Tuning a nanobody against Glutaredoxin 3

Our target is Glutaredoxin 3 from a Planctomycetota bacterium, possibly just one domain of it: MTTKPKVTVYRTAYCPFCIQAVRFLRELGVEFEEVSLDDHPDRRAFTSSILPGHTTVPLVVVGDRPLGGLDDLHALHRRGALLSALSG

The starting nanobody, numbered sequentially along its chain, is: QVQLVESGGGLVQAGGSLRLSCAASGSSVSNYVLGWYRQAPGKQREVVATSDMFGYIIYADSVKGRFTISRDNDKNTVDLQMNNLKPEDTADYYCRATYFTYSGDETSYWGQGTQVTVSS

A model of the two together, with the target as the first chain:
């Protein structure tokens, strides 16, 4: 299998944790798409429909698998599991 | 609770400069996103500049290169230096302090505003 899953970061423009998450993924060389929720009428409902109990941004999703927010990325990184999680 | 008081507004000729200051009290602003917003008559309130607690600064395209936001956590202030002012910069200017949690909840506090009028 040579197809990499799409990595998506749901965010708002001025969220400091979103900015940190995007910088972190860029520094790791990860390809990803950013999707703005600034104009979304109900961000809490939107993110929780993807990851139950997650009502906030950032929300990072790999293919169909939600990983969570900035704290979840940091936790995976500390365990040495982040790049594996982003691949699949 | 955070209380915000803006100062420094006034009447200035086009091409001139003003410095707005926002003094915060009640809590330290070191963990807040600080920002300046403005509202011209008949328009929606818009972001001018923000300075987050990680050192990132964002400017509206219309003010890039002319305005500079600076925060001073020791003085509990955030200032906006406005250079090369244009008539379209005429507005009420508001200071905002926003606290974000890792869970994504946000709480904002607003100042009462200070009027800037730029004449031709």
């Amino acid at each position: 299998m040579t197809t990499k899953p799409k990595v998506t970061v749901y965010r708002t423009a001025y969220c400091p944790f979103c900015i940190q998450a995007v910088r972190f993924l860029r520094e790791l060389g990860v390809e990803f798409e950013e999707v703005s929720l600034d104009d979304h009428p109900d961000r809490r409902a939107f993110t929780s429909s993807i990851l139950p109990g997650h009502t906030t941004v950032p929300l990072v999703v790999v293919g169909d698998r939600p990983l969570g927010g900035l704290d979840d990325l940091h936790a995976l990184h500390r365990r040495g599991a982040l790049l594996s999680a982003l691949s699949g | 609770q955070v209380q915000l008081v803006e100062s420094g507004g006034g009447l200035v000729q086009a091409g001139g400069s003003l410095r707005l200051s926002c003094a915060a009290s009640g809590s330290s602003v070191s963990n807040y996103v600080l920002g300046w917003y403005r509202q011209a008559p008949g328009k929606q309130r818009e972001v001018v500049a923000t300075s987050d607690m990680f050192g990132y600064i964002i400017y509206a395209d219309s003010v890039k290169g002319r305005f500079t936001i600076s925060r001073d956590n020791d003085k509990n202030t955030v200032d906006l230096q406005m250079n090369n002012l244009k008539p379209e910069d005429t507005a009420d200017y508001y200071c905002r302090a926003t606290y974000f949690t890792y869970s994504g909840d946000e709480t904002s506090y607003w100042g009462q505003g200070t009027q800037v009028t730029v004449s031709s």

Every structure and ranking here is a computer prediction, with no experiment behind it.

We begin with Tyr56Asp + Phe100Tyr, in the binder's CDR2 and CDR3. The starting design cannot be placed reliably on the target, so we cannot say what the old residues touch. The variant ranks better and becomes the best design so far. Asp56 lies against Ile19 on a target helix, hydrogen bonds to Gln20 and forms a salt bridge with Arg23, while Tyr100 rests on the target's Cys15 and Pro16. An acid facing an arginine is a plausible anchor, though either substitution could be responsible.

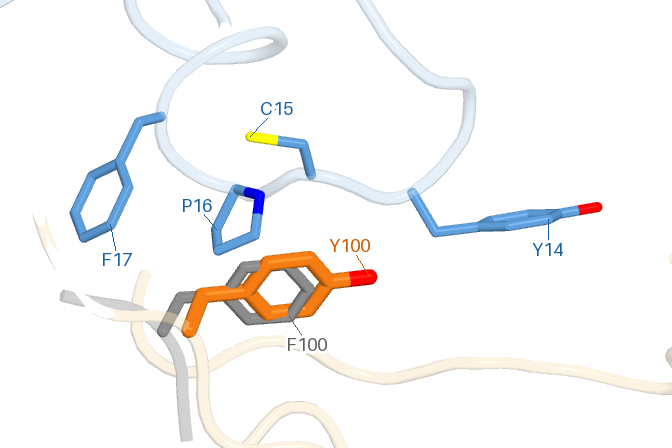
Phe100Tyr beside the target's Tyr14, Cys15, Pro16 and Phe17, with the old side chain gray, the new one orange and target residues blue. Dashes in these pictures mark polar contacts in a single prediction; the description keeps to bonds found in a majority of the models.

Next comes Ser103Asp + Gly104Leu, in CDR3. Ser103 makes a backbone hydrogen bond with the target's Thr55, and Gly104 grazes its Arg44 and Thr56. The ranking is about the same, so neither is kept. Both new residues only brush Thr56, and the binder's Tyr102 gains a backbone hydrogen bond there, perhaps offsetting the one lost.

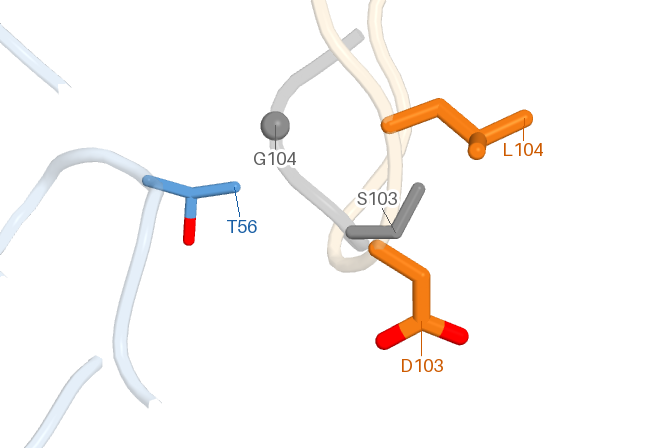
Ser103Asp + Gly104Leu near the target's Thr56.

Met53Phe + Asp56Ile changes two CDR2 residues: the methionine covering the target's Pro16 and Phe17, and the aspartate holding its Ile19, Gln20 and Arg23. This one ranks worse. Phe53 keeps the methionine's partners, but Ile56 hardly reaches the helix. Losing the hydrogen bond and salt bridge probably outweighs a new hydrogen bond from the binder's Tyr102 to the target's Asp71.

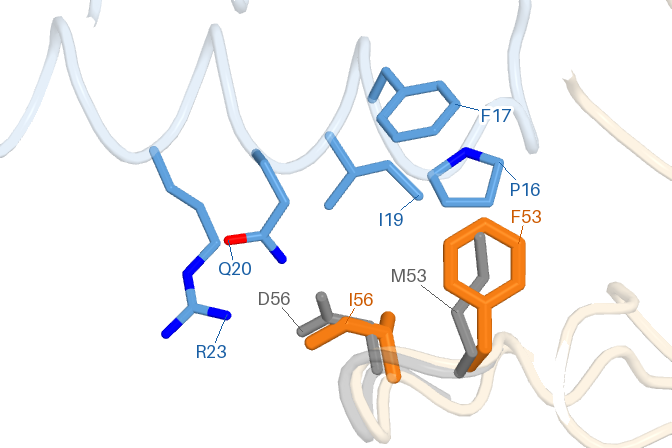
Met53Phe + Asp56Ile with the target's Pro16, Phe17, Ile19, Gln20 and Arg23.

Now take Phe54Gln + Asp56His + Tyr102His. Phe54, in CDR2, lies across the target's Pro16, Phe17 and Gln20; Asp56 pairs with Arg23; and Tyr102 leans on Phe17 and Asp71. The result is far worse, with no dependable placement on the target. Giving up a nonpolar ring and a charge pair together may be too much, but we cannot divide the blame.

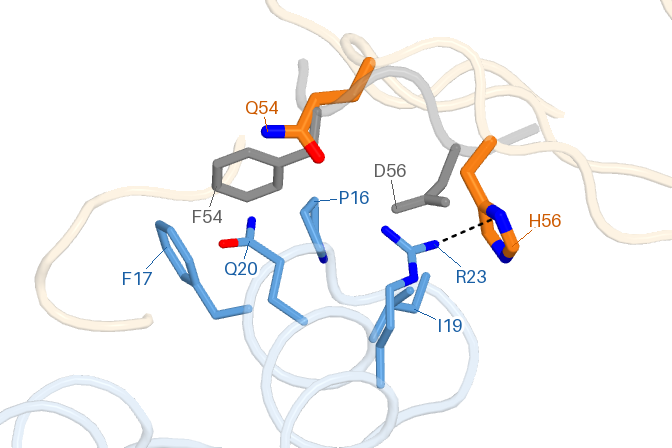
Phe54Gln and Asp56His with the target's Pro16, Phe17, Ile19, Gln20 and Arg23.

Asp52Gln + Phe54Leu replaces two CDR2 residues that meet the target's Pro16, with Phe54 also reaching Phe17 and Gln20. It ranks far worse, and its position becomes uncertain. Leucine is still hydrophobic, so perhaps the flat ring matters, or perhaps the longer glutamine fits poorly beside the proline.

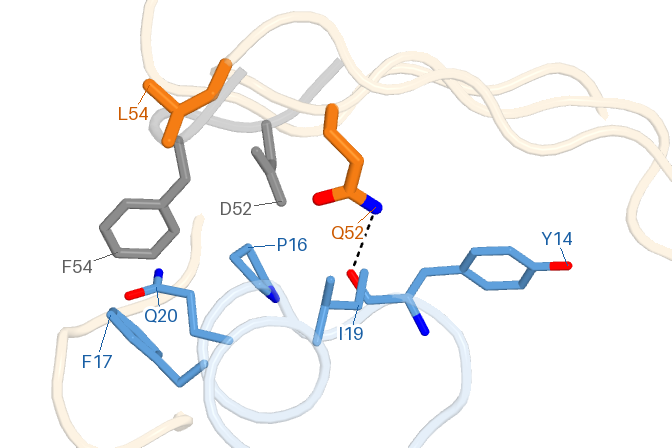
Asp52Gln + Phe54Leu with the target's Tyr14, Pro16, Phe17, Ile19 and Gln20.

Back in CDR3, we have Tyr102Asp + Ser103Asp. The tyrosine touches the target's Phe17 and Asp71, and the serine has its backbone bond with Thr55. This variant ranks better, and we carry both substitutions forward. Asp102 only skims the target's Thr56, while Asp103 makes backbone hydrogen bonds with Arg44 and Thr55. Extra negative charge near Arg44 may help, although Ser103Asp brought no gain alongside Gly104Leu, and the contacts leave the improvement partly unexplained.

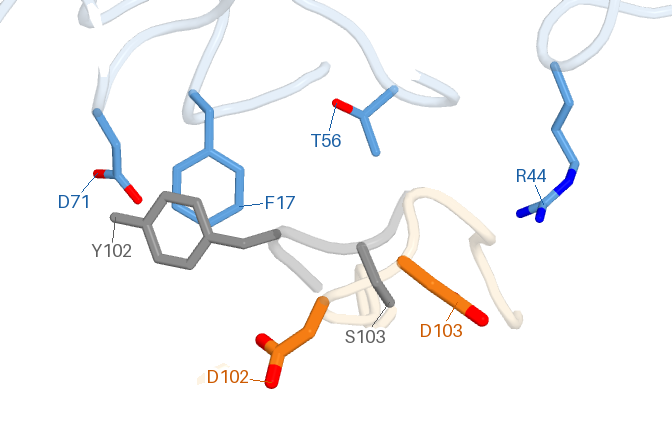
Tyr102Asp + Ser103Asp with the target's Phe17, Arg44, Thr56 and Asp71.

Consider Asp56Tyr + Ile57Ala + Asp105Gly. Asp56 is salt-bridged to the target's Arg23 and Asp105, in CDR3, to its Arg44, while Ile57 in CDR2 has no lasting partner. The variant comes out worse. Tyr56 lies against Ile19 and Arg23 without the polar bonds, and Ala57 and Gly105 stay clear of the target. The binder's Asp103 takes over the bridge to Arg44, which makes the loss at Arg23 the likelier cause.

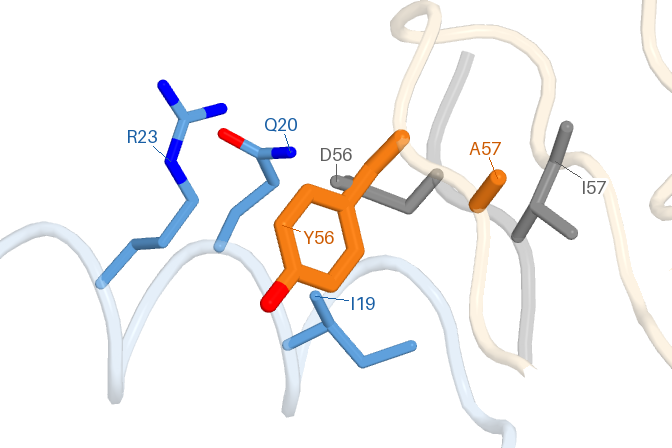
Asp56Tyr + Ile57Ala beside the target's Ile19, Gln20 and Arg23.

Phe54Ile + Asp56Tyr exchanges the ring over the target's Pro16 and Phe17 and the acid bonded to its Gln20 and Arg23. Here the ranking is far worse, and no convincing complex emerges. The previous variant stayed in place with Tyr56, so a branched isoleucine may be a poor stand-in for the ring.

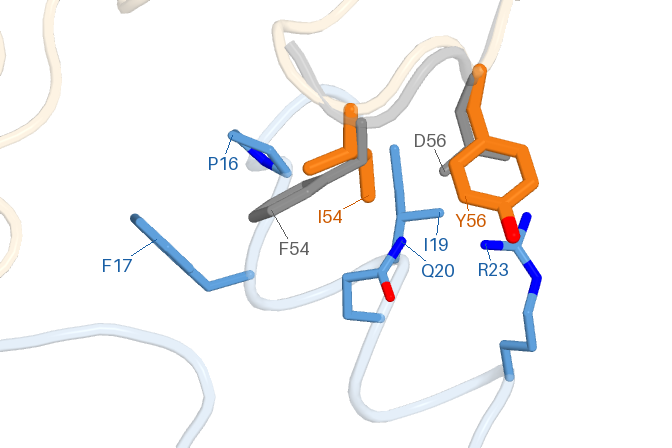
Phe54Ile + Asp56Tyr laid onto the earlier design's pose, with the target's Pro16, Phe17, Ile19, Gln20 and Arg23.

Val33Leu + Asp103Glu lengthens two side chains. Val33, in CDR1, touches the target's Pro16, and Asp103 has backbone bonds with Arg44 and Thr55. The pair ranks better, giving us a new best design so far. Leu33 stays on Pro16, and Glu103 merely grazes Thr56. The binder's Tyr100 gains contact with the target's Phe17, while Asp56 slips away from Ile19. A snugger fit around Pro16 and Phe17 is a reasonable guess.

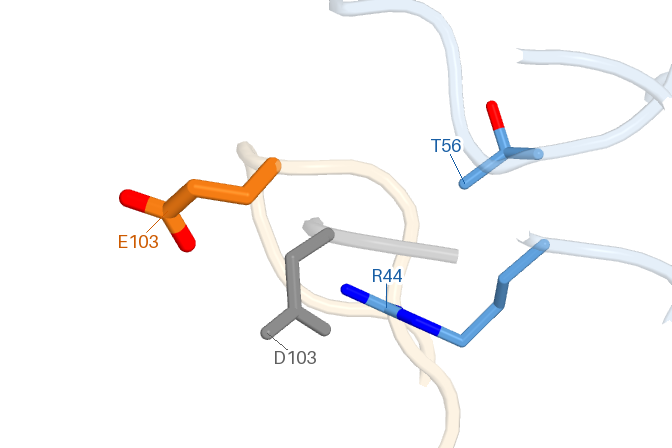
Asp103Glu near the target's Arg44 and Thr56.

With Phe54Ser + Tyr100Ser, we swap two rings that both cover the target's Pro16 and Phe17. The design ranks far worse and has no well-defined position. Small, polar serines would probably leave that hydrophobic patch exposed.

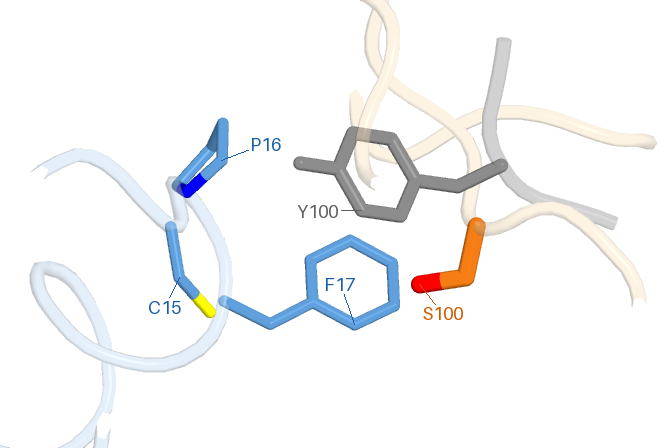
Tyr100Ser beside the target's Cys15, Pro16 and Phe17.

Glu103Asp + Asp105Arg shortens an acid that brushes the target's Thr56 and reverses the charge of the one paired with Arg44. The ranking is essentially unchanged, and we keep neither. Asp103 lightly touches Thr55 and Thr56, and Arg105 lies against Arg44 despite their like charges. That salt bridge appears dispensable.

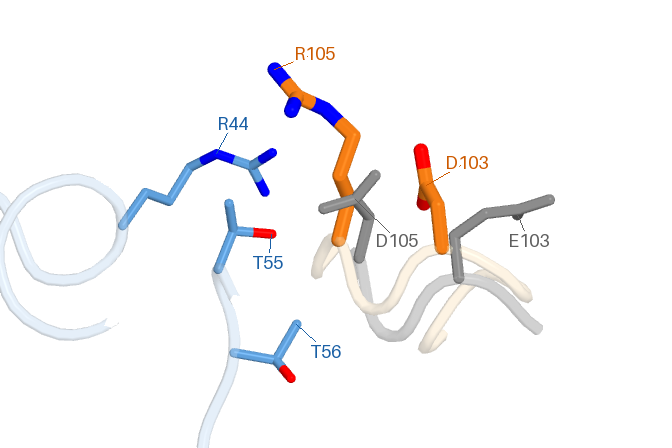
Glu103Asp + Asp105Arg with the target's Arg44, Thr55 and Thr56.

In Thr101Arg + Glu103Asp, the CDR3 threonine has no persistent contact to give up, and the glutamate has just its light touch on the target's Thr56. The variant ranks about level and is set aside. Arg101 finds no partner and Asp103 skims Thr55 and Thr56, so the interface presumably changes little.

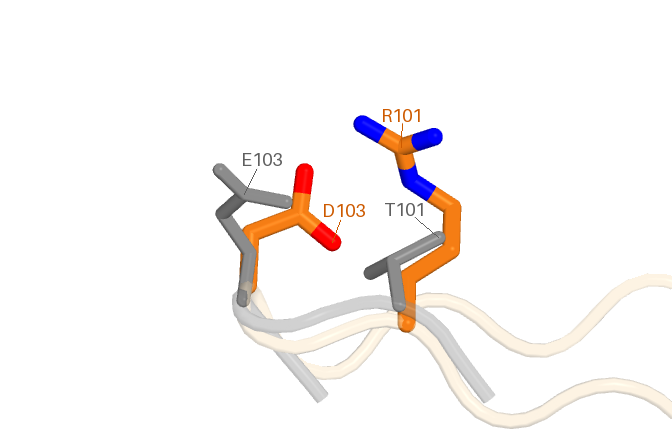
Thr101Arg + Glu103Asp, with no target residue close enough to be drawn.

Phe54Met + Ile58Val alters the ring on the target's Pro16, Phe17 and Gln20, and a CDR2 isoleucine resting on Tyr14 in a target loop. The outcome is far worse, with the binder's placement in doubt. Both substitutions preserve hydrophobic character, which suggests that shape and size matter at one or both sites.

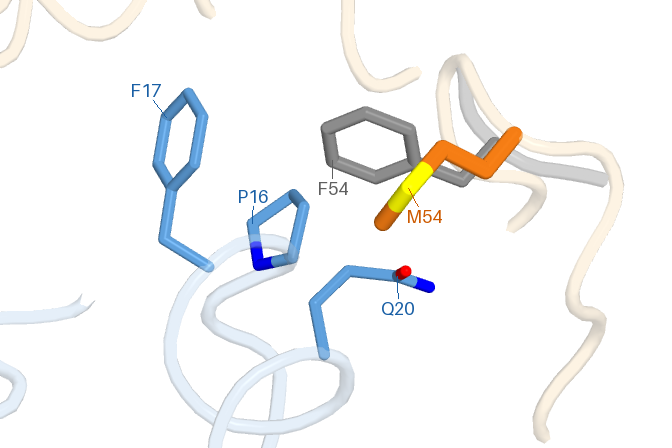
Phe54Met laid onto the earlier design's pose, with the target's Pro16, Phe17 and Gln20.

Leu33Val + Asp56Tyr restores two starting residues, replacing the leucine on the target's Pro16 and the aspartate bonded to Gln20 and Arg23. It ranks far worse. Val33 still meets Pro16, and Tyr56 lies against Ile19 and Arg23, but the hydrogen bond and salt bridge are gone. Their loss is the likely explanation, possibly compounded by the smaller valine.

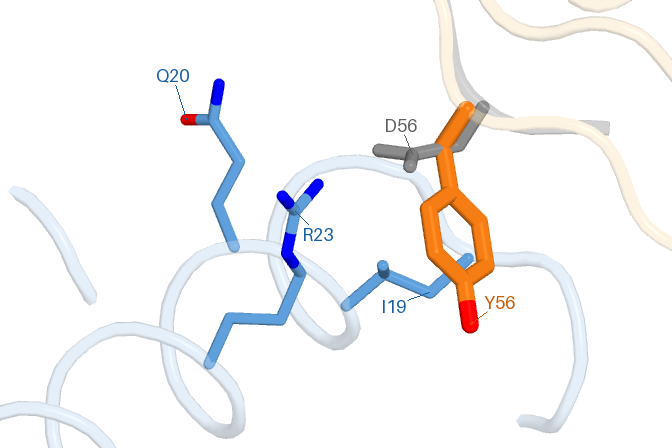
Asp56Tyr beside the target's Ile19, Gln20 and Arg23.

Then we have Met53Glu + Asp56Trp + Ile58Phe, all in CDR2. The old residues contact the target's Pro16 and Phe17, its Gln20 and Arg23, and its Tyr14, respectively. This combination ranks far worse and yields no trustworthy complex. A charge on the hydrophobic patch, the missing acid or crowding by larger rings could each be at fault.

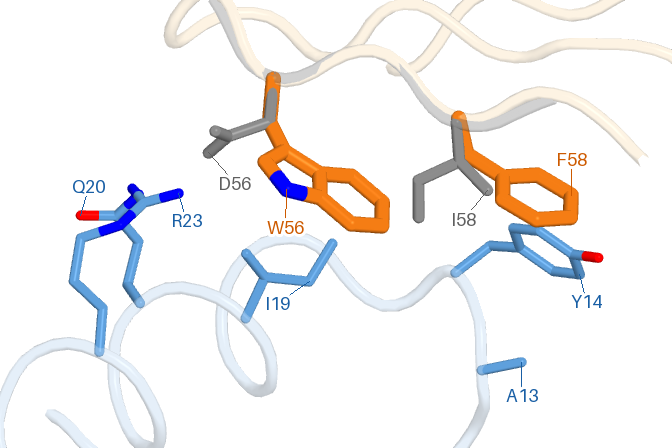
Asp56Trp + Ile58Phe laid onto the earlier design's pose, with the target's Ala13, Tyr14, Ile19, Gln20 and Arg23.

Thr101Arg + Gly104Arg + Asp105Arg puts three arginines into CDR3. Beforehand, Thr101 has no regular partner, Gly104 grazes the target's Thr56, and Asp105 pairs with Arg44. The variant ranks better and takes over as the best design so far. Arg104 settles against Thr56, while Arg101 and Arg105 make no lasting contact. The binder's Asp56 and Ile58 now reach the target's Ile19, and Glu103 reaches Phe17. The loop may be seating differently. Arg104 is a tempting explanation, since the other two brought no gain in earlier pairings, but no variant isolates it.

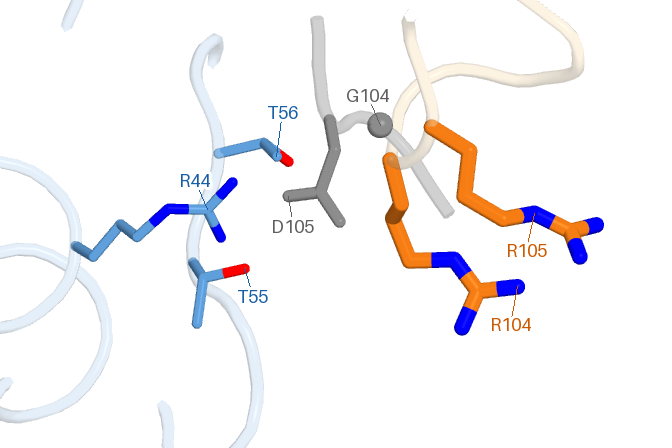
Gly104Arg and Asp105Arg with the target's Arg44, Thr55 and Thr56.

Asp52Val + Tyr100Leu replaces two residues on the target's Pro16, the tyrosine also touching Phe17. The ranking turns out far worse, and the binder's location is unclear. Leucine may not match the ring's broad face, or the aspartate may help shape CDR2.

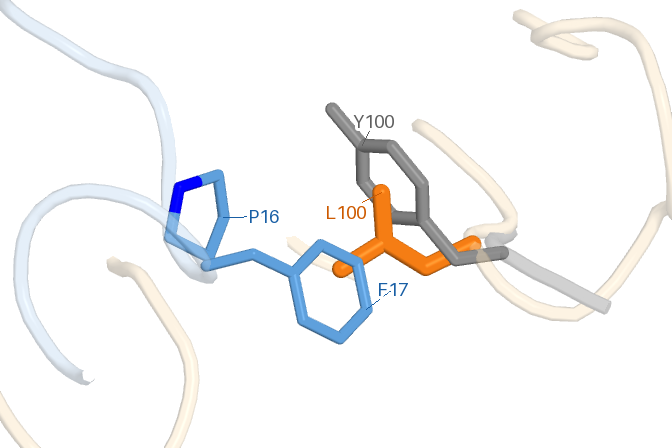
Tyr100Leu laid onto the earlier design's pose, with the target's Pro16 and Phe17.

Leu33Phe + Asp52Ser + Tyr100Thr changes one residue in each CDR, all touching the target's Pro16. It ranks far worse, with no reliable arrangement predicted. Enlarging one side chain while shrinking two plausibly spoils the fit around the proline.

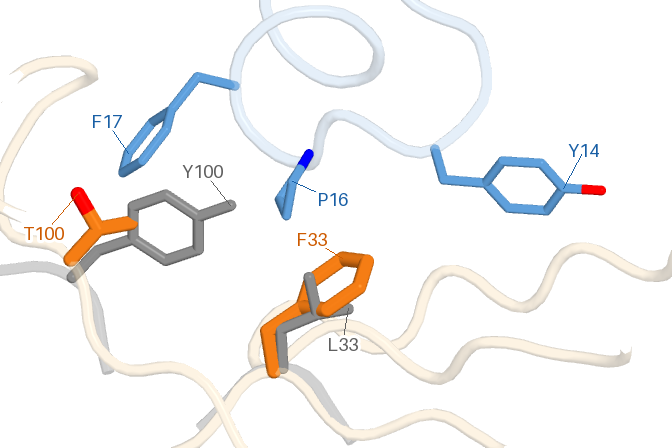
Leu33Phe and Tyr100Thr laid onto the earlier design's pose, with the target's Tyr14, Pro16 and Phe17.

The overall best is therefore the three-arginine variant, which ranks far better than the start and has a confidently predicted interface. It carries Val33Leu + Tyr56Asp + Phe100Tyr + Thr101Arg + Tyr102Asp + Ser103Glu + Gly104Arg + Asp105Arg.

Here is its sequence: QVQLVESGGGLVQAGGSLRLSCAASGSSVSNYLLGWYRQAPGKQREVVATSDMFGDIIYADSVKGRFTISRDNDKNTVDLQMNNLKPEDTADYYCRATYYRDERRETSYWGQGTQVTVSS

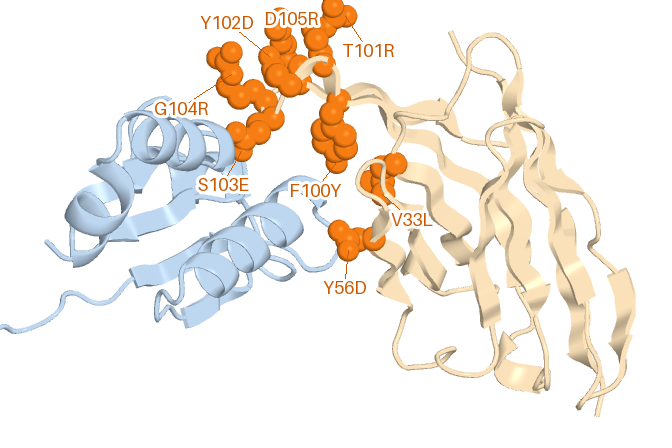
The whole final complex, with the target pale blue, the binder pale orange and side chains that differ from the start as orange spheres.

So what does this target want? The predictions favor a close, largely hydrophobic cover over its Pro16 and Phe17: rings at binder positions 54 and 100, supported by Leu33 and Met53, with a compact aspartate at 52. They favor another aspartate at 56, facing the target's Gln20 and Arg23. The binder's Ile58 and Thr50, along with framework residue Val47, cover the target's Tyr14.

Binder positions 101 to 105 are more forgiving, and a salt bridge to the target's Arg44 seems optional. In the best design, Arg104 rests on the target's Thr56. Glu103 lies against the target's Phe17, Gly69, Leu70 and Asp71 and hydrogen bonds to the backbone of the last two, despite sharing Asp71's charge.

The predictions argue against replacing Phe54, Asp52 or Asp56, or putting a non-aromatic residue at 100. Every variant that did so ranked worse, although each also carried other substitutions, so these are patterns across variants and the individual effects remain uncertain.